# Notebook: fitting a nanobody to a helical face of dihydroneopterin aldolase

The target is dihydroneopterin aldolase from Rhodospirillales, an enzyme of folate biosynthesis; the sequence may be one domain of it. The binder is a nanobody, which meets the target through three loops, CDR1 to CDR3.

The site is a chemical patchwork. Target helices present greasy Ile68, Leu69, Val76 and Phe98 beside charged Lys72, Asp91 and Glu94 and polar Asn75 and Gln79. A nearby loop adds Asp99, Glu100 and Arg101, so acids and bases lie close together. A binder must cover the greasy patches while giving each charge a suitable partner.

Every structure here is modelled, and the direction of each binding change is a computational prediction that no measurement has confirmed. Residues are numbered sequentially along each chain, not by an antibody scheme.

Target sequence: MTSEKSAISGSQLTEQKLIVRDLTLSCNIGLTEEERLRPQRLKVNLELTLTPLPVLNDEIDETINYGILVKKVRNVCLQTKVKLLETLANDISETCFFDERIKAVHMRIEKLDRYPDVAGVGIEITRHRS

Starting nanobody, the first baseline: EVQLVESGGGLVQPGGSLRLSCAASGFTVKDYIMSWVRQAPGKGLEWVSYIAGSRGYTNYADSVKGRFTISRDNSKNTLYLQMNSLRAEDTASYYCARNLRYRDKYSVWGQGTLVTVSS

Here is the predicted structure of the unmutated complex.
């Protein structure tokens, strides 16, 4: 107890998240085959709960590469032909677990073009690493 | 213990095809993002392709897109890379890797299989 306090004067990092806000994607999703042939705009918000990451040497391997995360999300959206946002959210969450330090994914996905008088309609989920 | 064993490399003429295999043991391949990476003689590692998720979403480096196909057979716990229209610049040692990184390092990868494309 005493050595921990003397070595880390002040505060402890107890929670850390990687965030992606308002990633807008064109995605072929929908209940009918005709709907899936016409891209729809989706807005994706992600929060990844991380094992707290000590940054001691200012090096890239001490952090999680959010560029990789965004590319993986875009790649799922580009290839998907699923019908439901729930299925898409599950598929995206599976690709978000690319680093051992990622403990959980919280995600909101909204269709932006479904109704002219609604800003977005969608689903929000949280998945934890098993 | 966790192991990846590549096979299927060899000598092939430009325009030819090869299929690489990667047998996995000690873990289930569909539970991880799996990748092929390659190292040309005297060069660094180059990412080639990955397959991810229950639905098997794939992606490819621009240099191989349209010519290479990654796949997996979950019943055999095996990853594949079908390489078509091979070019001299595809000459490299090819490795499969489990893409669950810690600090930008692959957690597991194999010993590699050499592919030589030569006229």
């Amino acid at each position: 107890m005493t050595s921990e306090k003397s070595a880390i004067s002040g505060s402890q990092l107890t929670e850390q998240k990687l965030i992606v806000r308002d990633l807008t994607l064109s995605c072929n999703i929908g209940l009918t085959e005709e709907e899936r042939l016409r891209p729809q705009r989706l807005k994706v918000n992600l929060e990844l709960t991380l094992t707290p990451l000590p940054v001691l040497n200012d090096e890239i391997d001490e952090t999680i590469n959010y560029g990789i995360l965004v590319k993986k999300v875009r790649n799922v959206c580009l290839q998907t032909k699923v019908k439901l946002l729930e299925t898409l959210a599950n598929d995206i969450s599976e690709t978000c677990f690319f680093d051992e330090r990622i403990k959980a994914v919280h995600m909101r996905i909204e269709k932006l073009d479904r109704y002219p008088d609604v800003a977005g309609v969608g689903i929000e989920i949280t998945r934890h690493r098993s | 213990e966790v192991q990846l064993v590549e096979s299927g490399g060899g000598l092939v003429q430009p325009g030819g095809s090869l299929r690489l295999s990667c047998a996995a043991s000690g873990f289930t391949v569909k539970d991880y993002i799996m990748s092929w990476v390659r190292q040309a003689p005297g060069k660094g590692l180059e990412w080639v392709s990955y397959i991810a998720g229950s639905r098997g979403y794939t992606n490819y480096a621009d240099s191989v897109k349209g010519r290479f196909t990654i796949s997996r057979d979950n019943s055999k716990n095996t990853l594949y890379l079908q390489m078509n229209s091979l070019r001299a610049e595809d000459t490299a040692s090819y490795y499969c890797a489990r893409n669950l990184r810690y600090r930008d390092k692959y957690s597991v990868w194999g010993q590699g299989t050499l592919v030589t494309v030569s006229s």

## 1. p.Ile33Ala, p.Tyr57Ile and p.Asn59Leu

This variant changes Ile33 in CDR1 and Tyr57 and Asn59 in CDR2, and its modelled interface deteriorates sharply. The baseline is unchanged. There, Ile33 packs against target Thr95 and Phe98, Asn59 against Asn75, and Tyr57 against Val76, Gln79, Thr80 and Asp91, with hydrogen bonds to the last two. The variant has no reliably predicted pose, so its own contacts cannot be read. One likely factor is that isoleucine has no hydroxyl to replace tyrosine's hydrogen bonds, but the three changes are not separated.

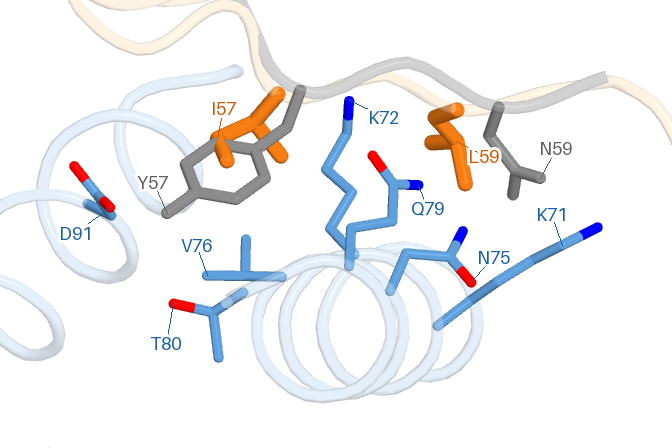
Close-up of p.Tyr57Ile and p.Asn59Leu, old side chains gray and new ones orange, with target residues including Asn75, Gln79 and Asp91 in blue. In every panel, a dashed line is a polar contact in that particular model; the text follows the consensus of the predictions, so the two can differ.

## 2. p.Tyr57Ser and p.Arg101Lys

Serine replaces Tyr57 in CDR2 and lysine replaces Arg101 in CDR3; the variant ranks far lower in the predictions, and the baseline stays. Tyr57 has the same broad contacts as before, while Arg101 makes a backbone-to-backbone hydrogen bond with target Phe98. Again the model cannot place the variant dependably. Serine keeps a hydroxyl but loses the aromatic ring, so lost packing may contribute. The share due to Lys101 is unknown.

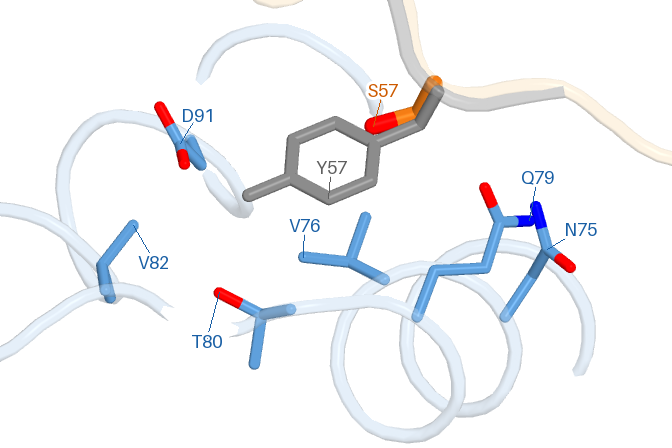
Close-up of p.Tyr57Ser, laid onto the earlier design's pose, with target residues including Val76, Gln79 and Asp91.

## 3. p.Lys30Ile

The single change p.Lys30Ile, in CDR1, leaves the modelled interaction about level with the baseline, and it is not carried forward. Neither lysine nor isoleucine has a lasting contact with the target. Binder Tyr102 newly packs against target Glu100, without a visible gain in rank. The likely reading is that a side chain so far from the target has little influence, whether charged or greasy.

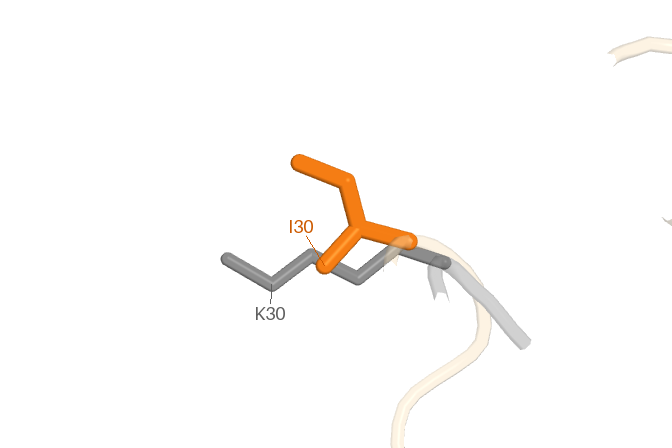
Close-up of p.Lys30Ile; no target residue is close enough to be drawn.

## 4. p.Asp104Gly

With p.Asp104Gly, a lone change in CDR3, the modelled interface improves, and this variant becomes the baseline. Asp104 has no stable contact; Gly104 only grazes target Asp61. The contacts therefore explain little. One inference is that removing a negative charge near an acidic target residue eases repulsion.

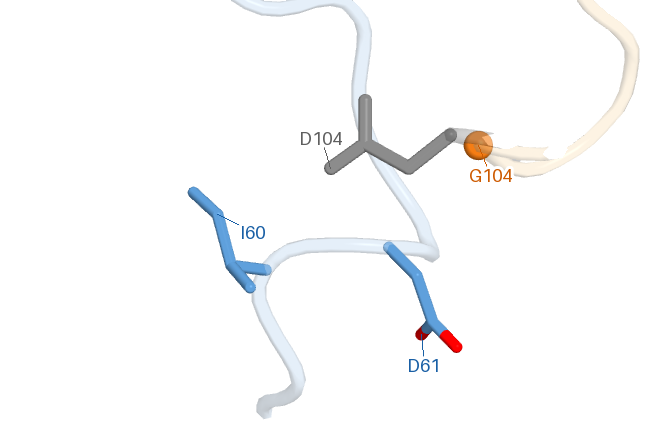
Close-up of p.Asp104Gly, with target residues Ile60 and Asp61.

## 5. p.Thr58Tyr, p.Asn99Glu and p.Arg103Thr

Three changes arrive together, Tyr58 in CDR2 and Glu99 and Thr103 in CDR3, and the variant ranks higher in the predictions. It is the new baseline.

The backbone of residue 58 keeps its hydrogen bonds to target Asn75 and Gln79, and the tyrosine side chain adds packing on Gln79. Asn99 only brushes Lys72 and Phe98, whereas Glu99 forms a salt bridge with Lys72. Arg103 sits near target Arg101, a like charge; Thr103 merely grazes Ile68. Better charge matching is a plausible reason, though no single change can be credited.

The pose also shifts. Binder Ala52 now packs on Phe98 and binder Arg101 pairs with Glu100, though it also lies near target Arg101. Ile33 loses Thr95, and Leu100 loses Phe98 and Asp99.

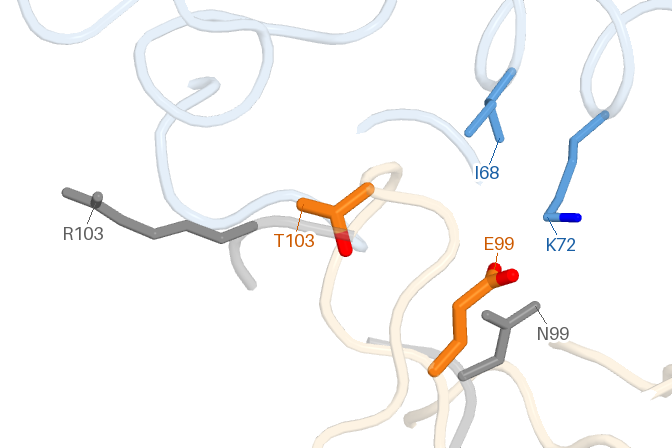
Close-up of p.Arg103Thr and p.Asn99Glu, the old binder laid onto the new pose, with target residues Ile68 and Lys72.

## 6. p.Gly56Lys, p.Tyr58Arg and p.Gly104Glu

Here Gly56 and Tyr58 in CDR2 become lysine and arginine, and Gly104 in CDR3 becomes glutamate. The modelled interaction gets much weaker, so the baseline holds. Arg58 retains the backbone hydrogen bonds to Asn75 and Gln79 but loses tyrosine's packing on Gln79. Gly56 and Gly104 had only faint contacts, with Gln79 and Ile68, and their replacements make none that last. The pose moves as well. Three added charges without a target partner may carry a cost, but their effects remain mixed.

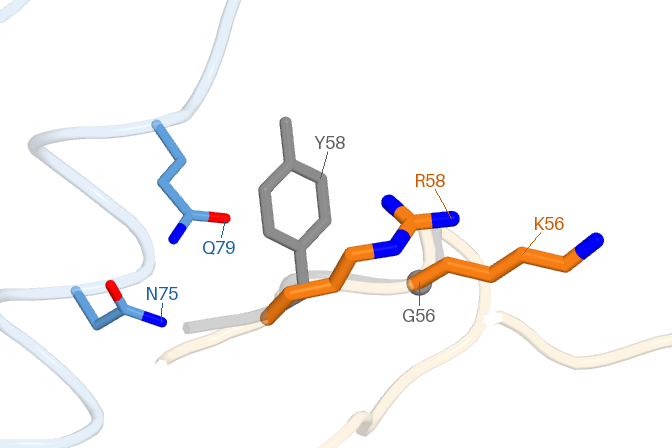
Close-up of p.Tyr58Arg and p.Gly56Lys, with target residues Asn75 and Gln79.

## 7. p.Asp31Asn

For p.Asp31Asn, in CDR1, the predicted rank is essentially unchanged, and the change is not kept. Both aspartate and asparagine touch target Phe98 only lightly. Elsewhere, Ile33 loses its packing on Lys72, Asn59 its packing on Asn75, and Glu99 its salt bridge with Lys72. Such losses might suggest a poorer rank; the contacts do not explain why none appears.

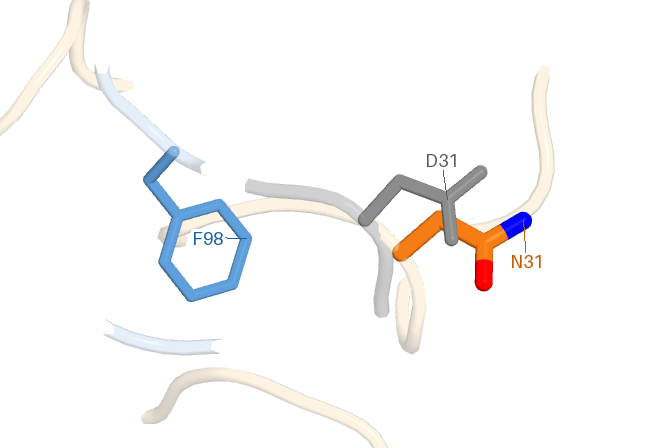
Close-up of p.Asp31Asn, with target residue Phe98.

## 8. p.Ile33Thr, p.Ser54Thr and p.Tyr57Phe

This variant combines Thr33 in CDR1 with Thr54 and Phe57 in CDR2, and it ranks far lower by prediction. The baseline remains in place. Ile33 packs on Lys72 and Phe98, but Thr33 only skims Lys72. Thr54 preserves both the backbone and side-chain hydrogen bonds to Glu94. Phe57 still packs on Val76, Gln79 and Asp91, yet loses Thr80 and both hydrogen bonds; Ala52 also leaves Phe98. The missing hydroxyl at 57 and the smaller greasy surface at 33 are both plausible contributors.

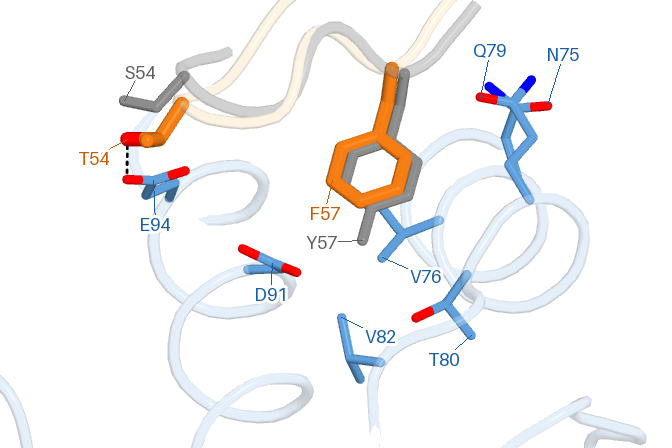
Close-up of p.Tyr57Phe and p.Ser54Thr, with target residues including Thr80, Asp91 and Glu94.

## 9. p.Tyr58Asn and p.Lys105Ser

Asparagine at 58 in CDR2 and serine at 105 in CDR3 make the modelled interface deteriorate, and neither is adopted. Asn58 keeps the backbone hydrogen bonds to Asn75 and Gln79 without the packing on Gln79. Lys105's slight touch on Asp61 disappears. In a shifted pose, Ile33 regains Thr95, Leu100 regains Asp99 and Tyr102 packs on target Arg101, while Ala52 loses Phe98 and Tyr102 loses Ile68. The lost aromatic surface at 58 may matter, but the pair is not resolved.

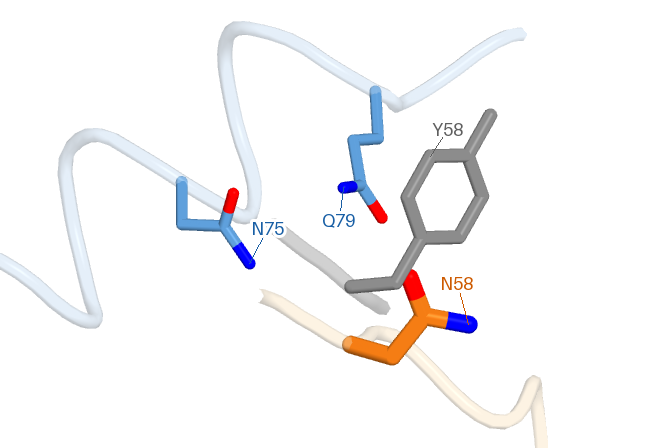
Close-up of p.Tyr58Asn, with target residues Asn75 and Gln79.

## 10. p.Ile33Thr, p.Gly56Tyr and p.Gly104Lys

Thr33 in CDR1 returns with new partners, Tyr56 in CDR2 and Lys104 in CDR3; the computed ranking falls a long way, and the baseline stands. Ile33 packs on Lys72 and Phe98, while the two glycines only graze Gln79 and Ile68. No trustworthy pose emerges for the variant. Threonine's smaller, more polar side chain probably suits Phe98 less well, although the bulk added at both glycines could equally be responsible.

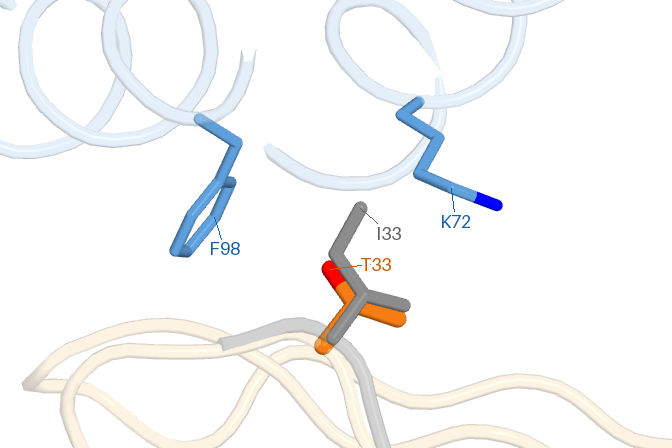
Close-up of p.Ile33Thr, laid onto the earlier design's pose, with target residues Lys72 and Phe98.

## 11. p.Ser54His and p.Arg55His

Two neighbouring CDR2 residues become histidine, and the modelled interaction weakens greatly. The baseline does not move. Ser54 hydrogen-bonds to Glu94 through both backbone and side chain; Arg55 packs on Val82 and Asp91 and forms a salt bridge with Asp91. The new contacts cannot be judged, because the predicted pose is unreliable. Histidine is usually mostly neutral near physiological pH, so a weaker charge pairing with Asp91 is a reasonable suspicion.

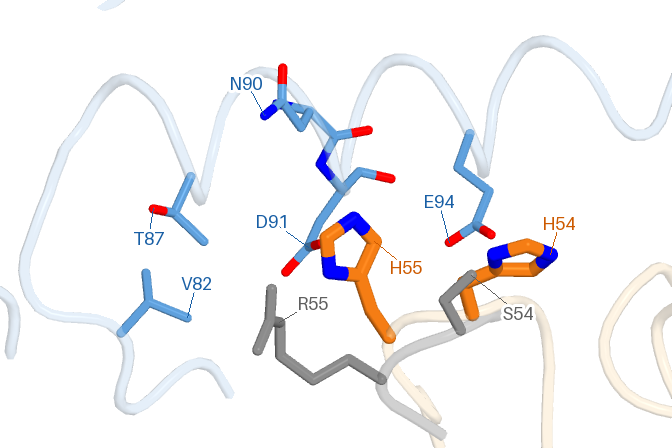
Close-up of p.Arg55His and p.Ser54His, laid onto the earlier design's pose, with target residues including Val82, Asp91 and Glu94.

## 12. p.Lys30Ile and p.Ala52Leu

With Ile30 in CDR1 and Leu52 in CDR2, the modelled interface improves, and both changes enter the baseline. Ala52 packs on Phe98 alone; Leu52 reaches Lys72, Thr95 and Phe98. Ile30 lightly touches Phe98. Greater greasy surface at 52 is the likelier source of the gain, since p.Lys30Ile alone was neutral, though that test used an earlier baseline.

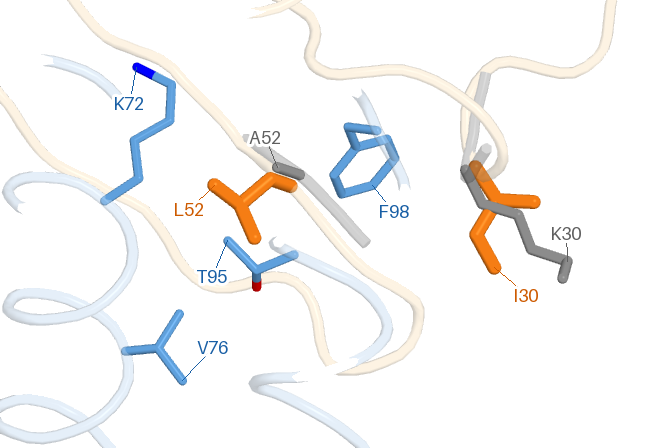
Close-up of p.Ala52Leu and p.Lys30Ile, with target residues Lys72, Val76, Thr95 and Phe98.

## 13. p.Ser54Ala, p.Arg55Tyr and p.Glu99Asp

Ala54 and Tyr55 in CDR2 join Asp99 in CDR3, and the variant drops far down the predicted ranking. The baseline is retained. It has Ser54 bonded to Glu94, Arg55 paired with Asp91 and Glu99 paired with Lys72. The variant's pose is too uncertain to show what survives. Alanine lacks the hydroxyl and tyrosine the positive charge, so lost polar pairing is a plausible cause; the effect of the shorter acid at 99 stays hidden.

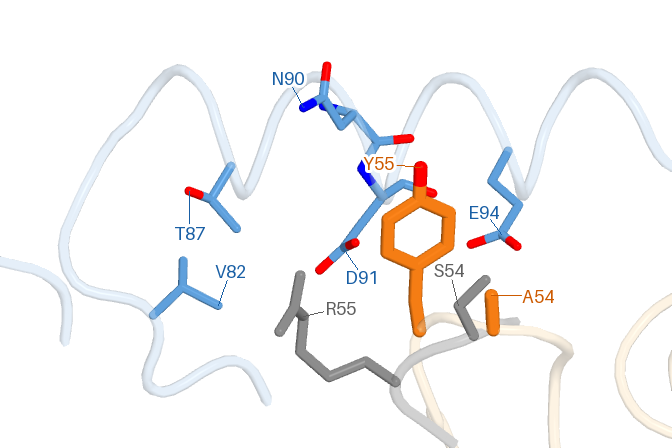
Close-up of p.Arg55Tyr and p.Ser54Ala, laid onto the earlier design's pose, with target residues including Val82, Asp91 and Glu94.

## 14. p.Tyr58Thr and p.Arg101Tyr

Threonine returns at 58 in CDR2 while tyrosine replaces Arg101 in CDR3; the result ranks lower in the model, leaving the baseline as it was. Thr58 keeps its backbone hydrogen bonds but gives up the packing on Gln79. Tyr101 still packs on Asp99 and Glu100 and hydrogen-bonds to Glu100, but the salt bridge is gone. Less packing at 58 and less charge pairing at 101 both fit the decline, in unknown proportions.

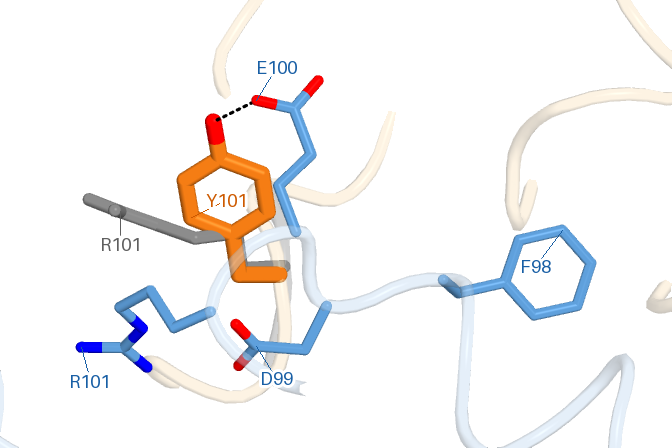
Close-up of p.Arg101Tyr, with target residues Phe98, Asp99, Glu100 and Arg101.

## 15. p.Arg55Asn, p.Tyr58Leu and p.Tyr102Trp

Asn55 and Leu58 in CDR2 accompany Trp102 in CDR3, and the modelled interface deteriorates severely. None is carried forward. In the baseline, Arg55 pairs with Asp91, Tyr58 packs on Gln79, and Tyr102 packs on Ile68, Leu69, Lys72 and Asp99 while its side chain hydrogen-bonds to the backbone of Thr95. The variant's placement is not dependable. Neutral Asn55 cannot form the salt bridge, a probable part of the loss; whether tryptophan's bulk hurts cannot be told.

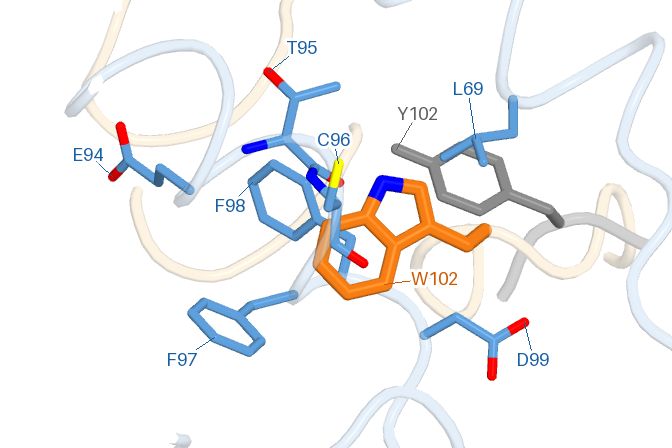
Close-up of p.Tyr102Trp, laid onto the earlier design's pose, with target residues including Leu69, Thr95 and Asp99.

## 16. p.Glu99Asn and p.Arg101Phe

Both changes lie in CDR3, and together they make the modelled interaction weaker; the baseline is kept. Asn99 has no lasting contact where Glu99 pairs with Lys72. Phe101 still packs on Asp99 and Glu100 but cannot form the salt bridge with Glu100. Losing two charge pairs is the simplest inference, even though Phe101 also removes the like charge near target Arg101.

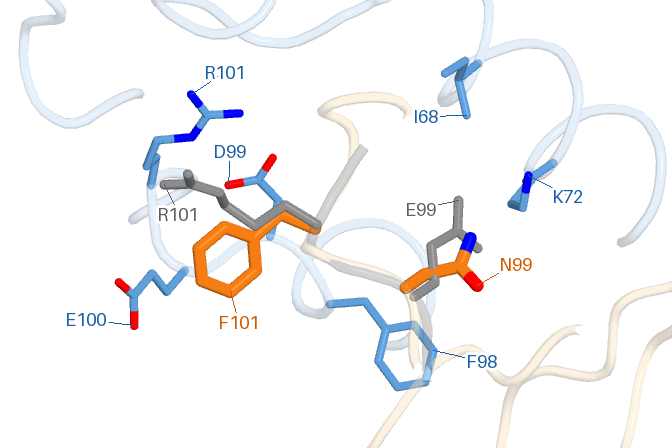
Close-up of p.Arg101Phe and p.Glu99Asn, with target residues including Lys72, Asp99 and Glu100.

## The best design and what this target wants

The overall best is the baseline set by p.Lys30Ile and p.Ala52Leu, which also carries p.Thr58Tyr, p.Asn99Glu, p.Arg103Thr and p.Asp104Gly. It is predicted to rank far above the start, with a confidently modelled interface.

Final nanobody: EVQLVESGGGLVQPGGSLRLSCAASGFTVIDYIMSWVRQAPGKGLEWVSYILGSRGYYNYADSVKGRFTISRDNSKNTLYLQMNSLRAEDTASYYCARELRYTGKYSVWGQGTLVTVSS

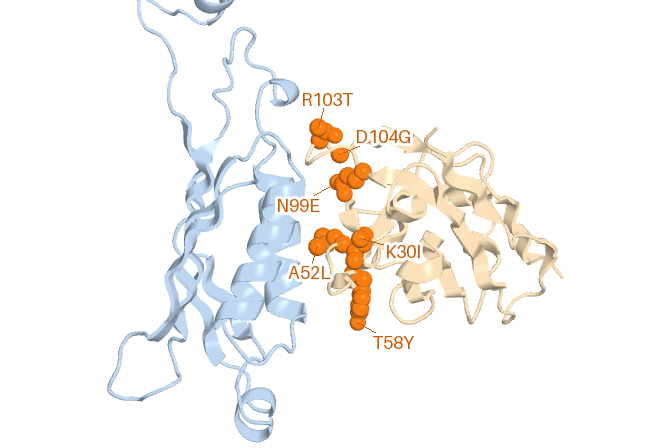
The whole final complex, target pale blue and binder pale orange, with side chains that differ from the start as orange spheres.

The predictions favor a CDR2 that combines aromatic, greasy and charged side chains. Position 57 appears to need tyrosine's ring and hydroxyl together: isoleucine, serine and phenylalanine all accompany large losses. Arginine suits 55, facing Asp91; histidine, tyrosine and asparagine all fare badly in company. Serine at 54 serves Glu94, but threonine keeps those bonds, so its own effect is open. Tyrosine is favored at 58 for its packing on Gln79, and leucine at 52 for its cover of Phe98. Tyr50, which packs on Lys72 and hydrogen-bonds to Asn75, is never tested.

In CDR1, a sizeable greasy residue at 33 looks preferable to alanine or threonine, while 30 and 31 tolerate the single changes tried. In CDR3, an acid at 99 can meet Lys72 and a base at 101 can meet Glu100, while Tyr102 spans a greasy and polar patch. Glycine at 104 is the one gain seen in isolation.

What to avoid is unpaired charge, especially an acid near Asp61 or a base near target Arg101, and the loss of greasy surface over Phe98. Most of these lessons come from combined changes, so they are best treated as leads for single-change tests.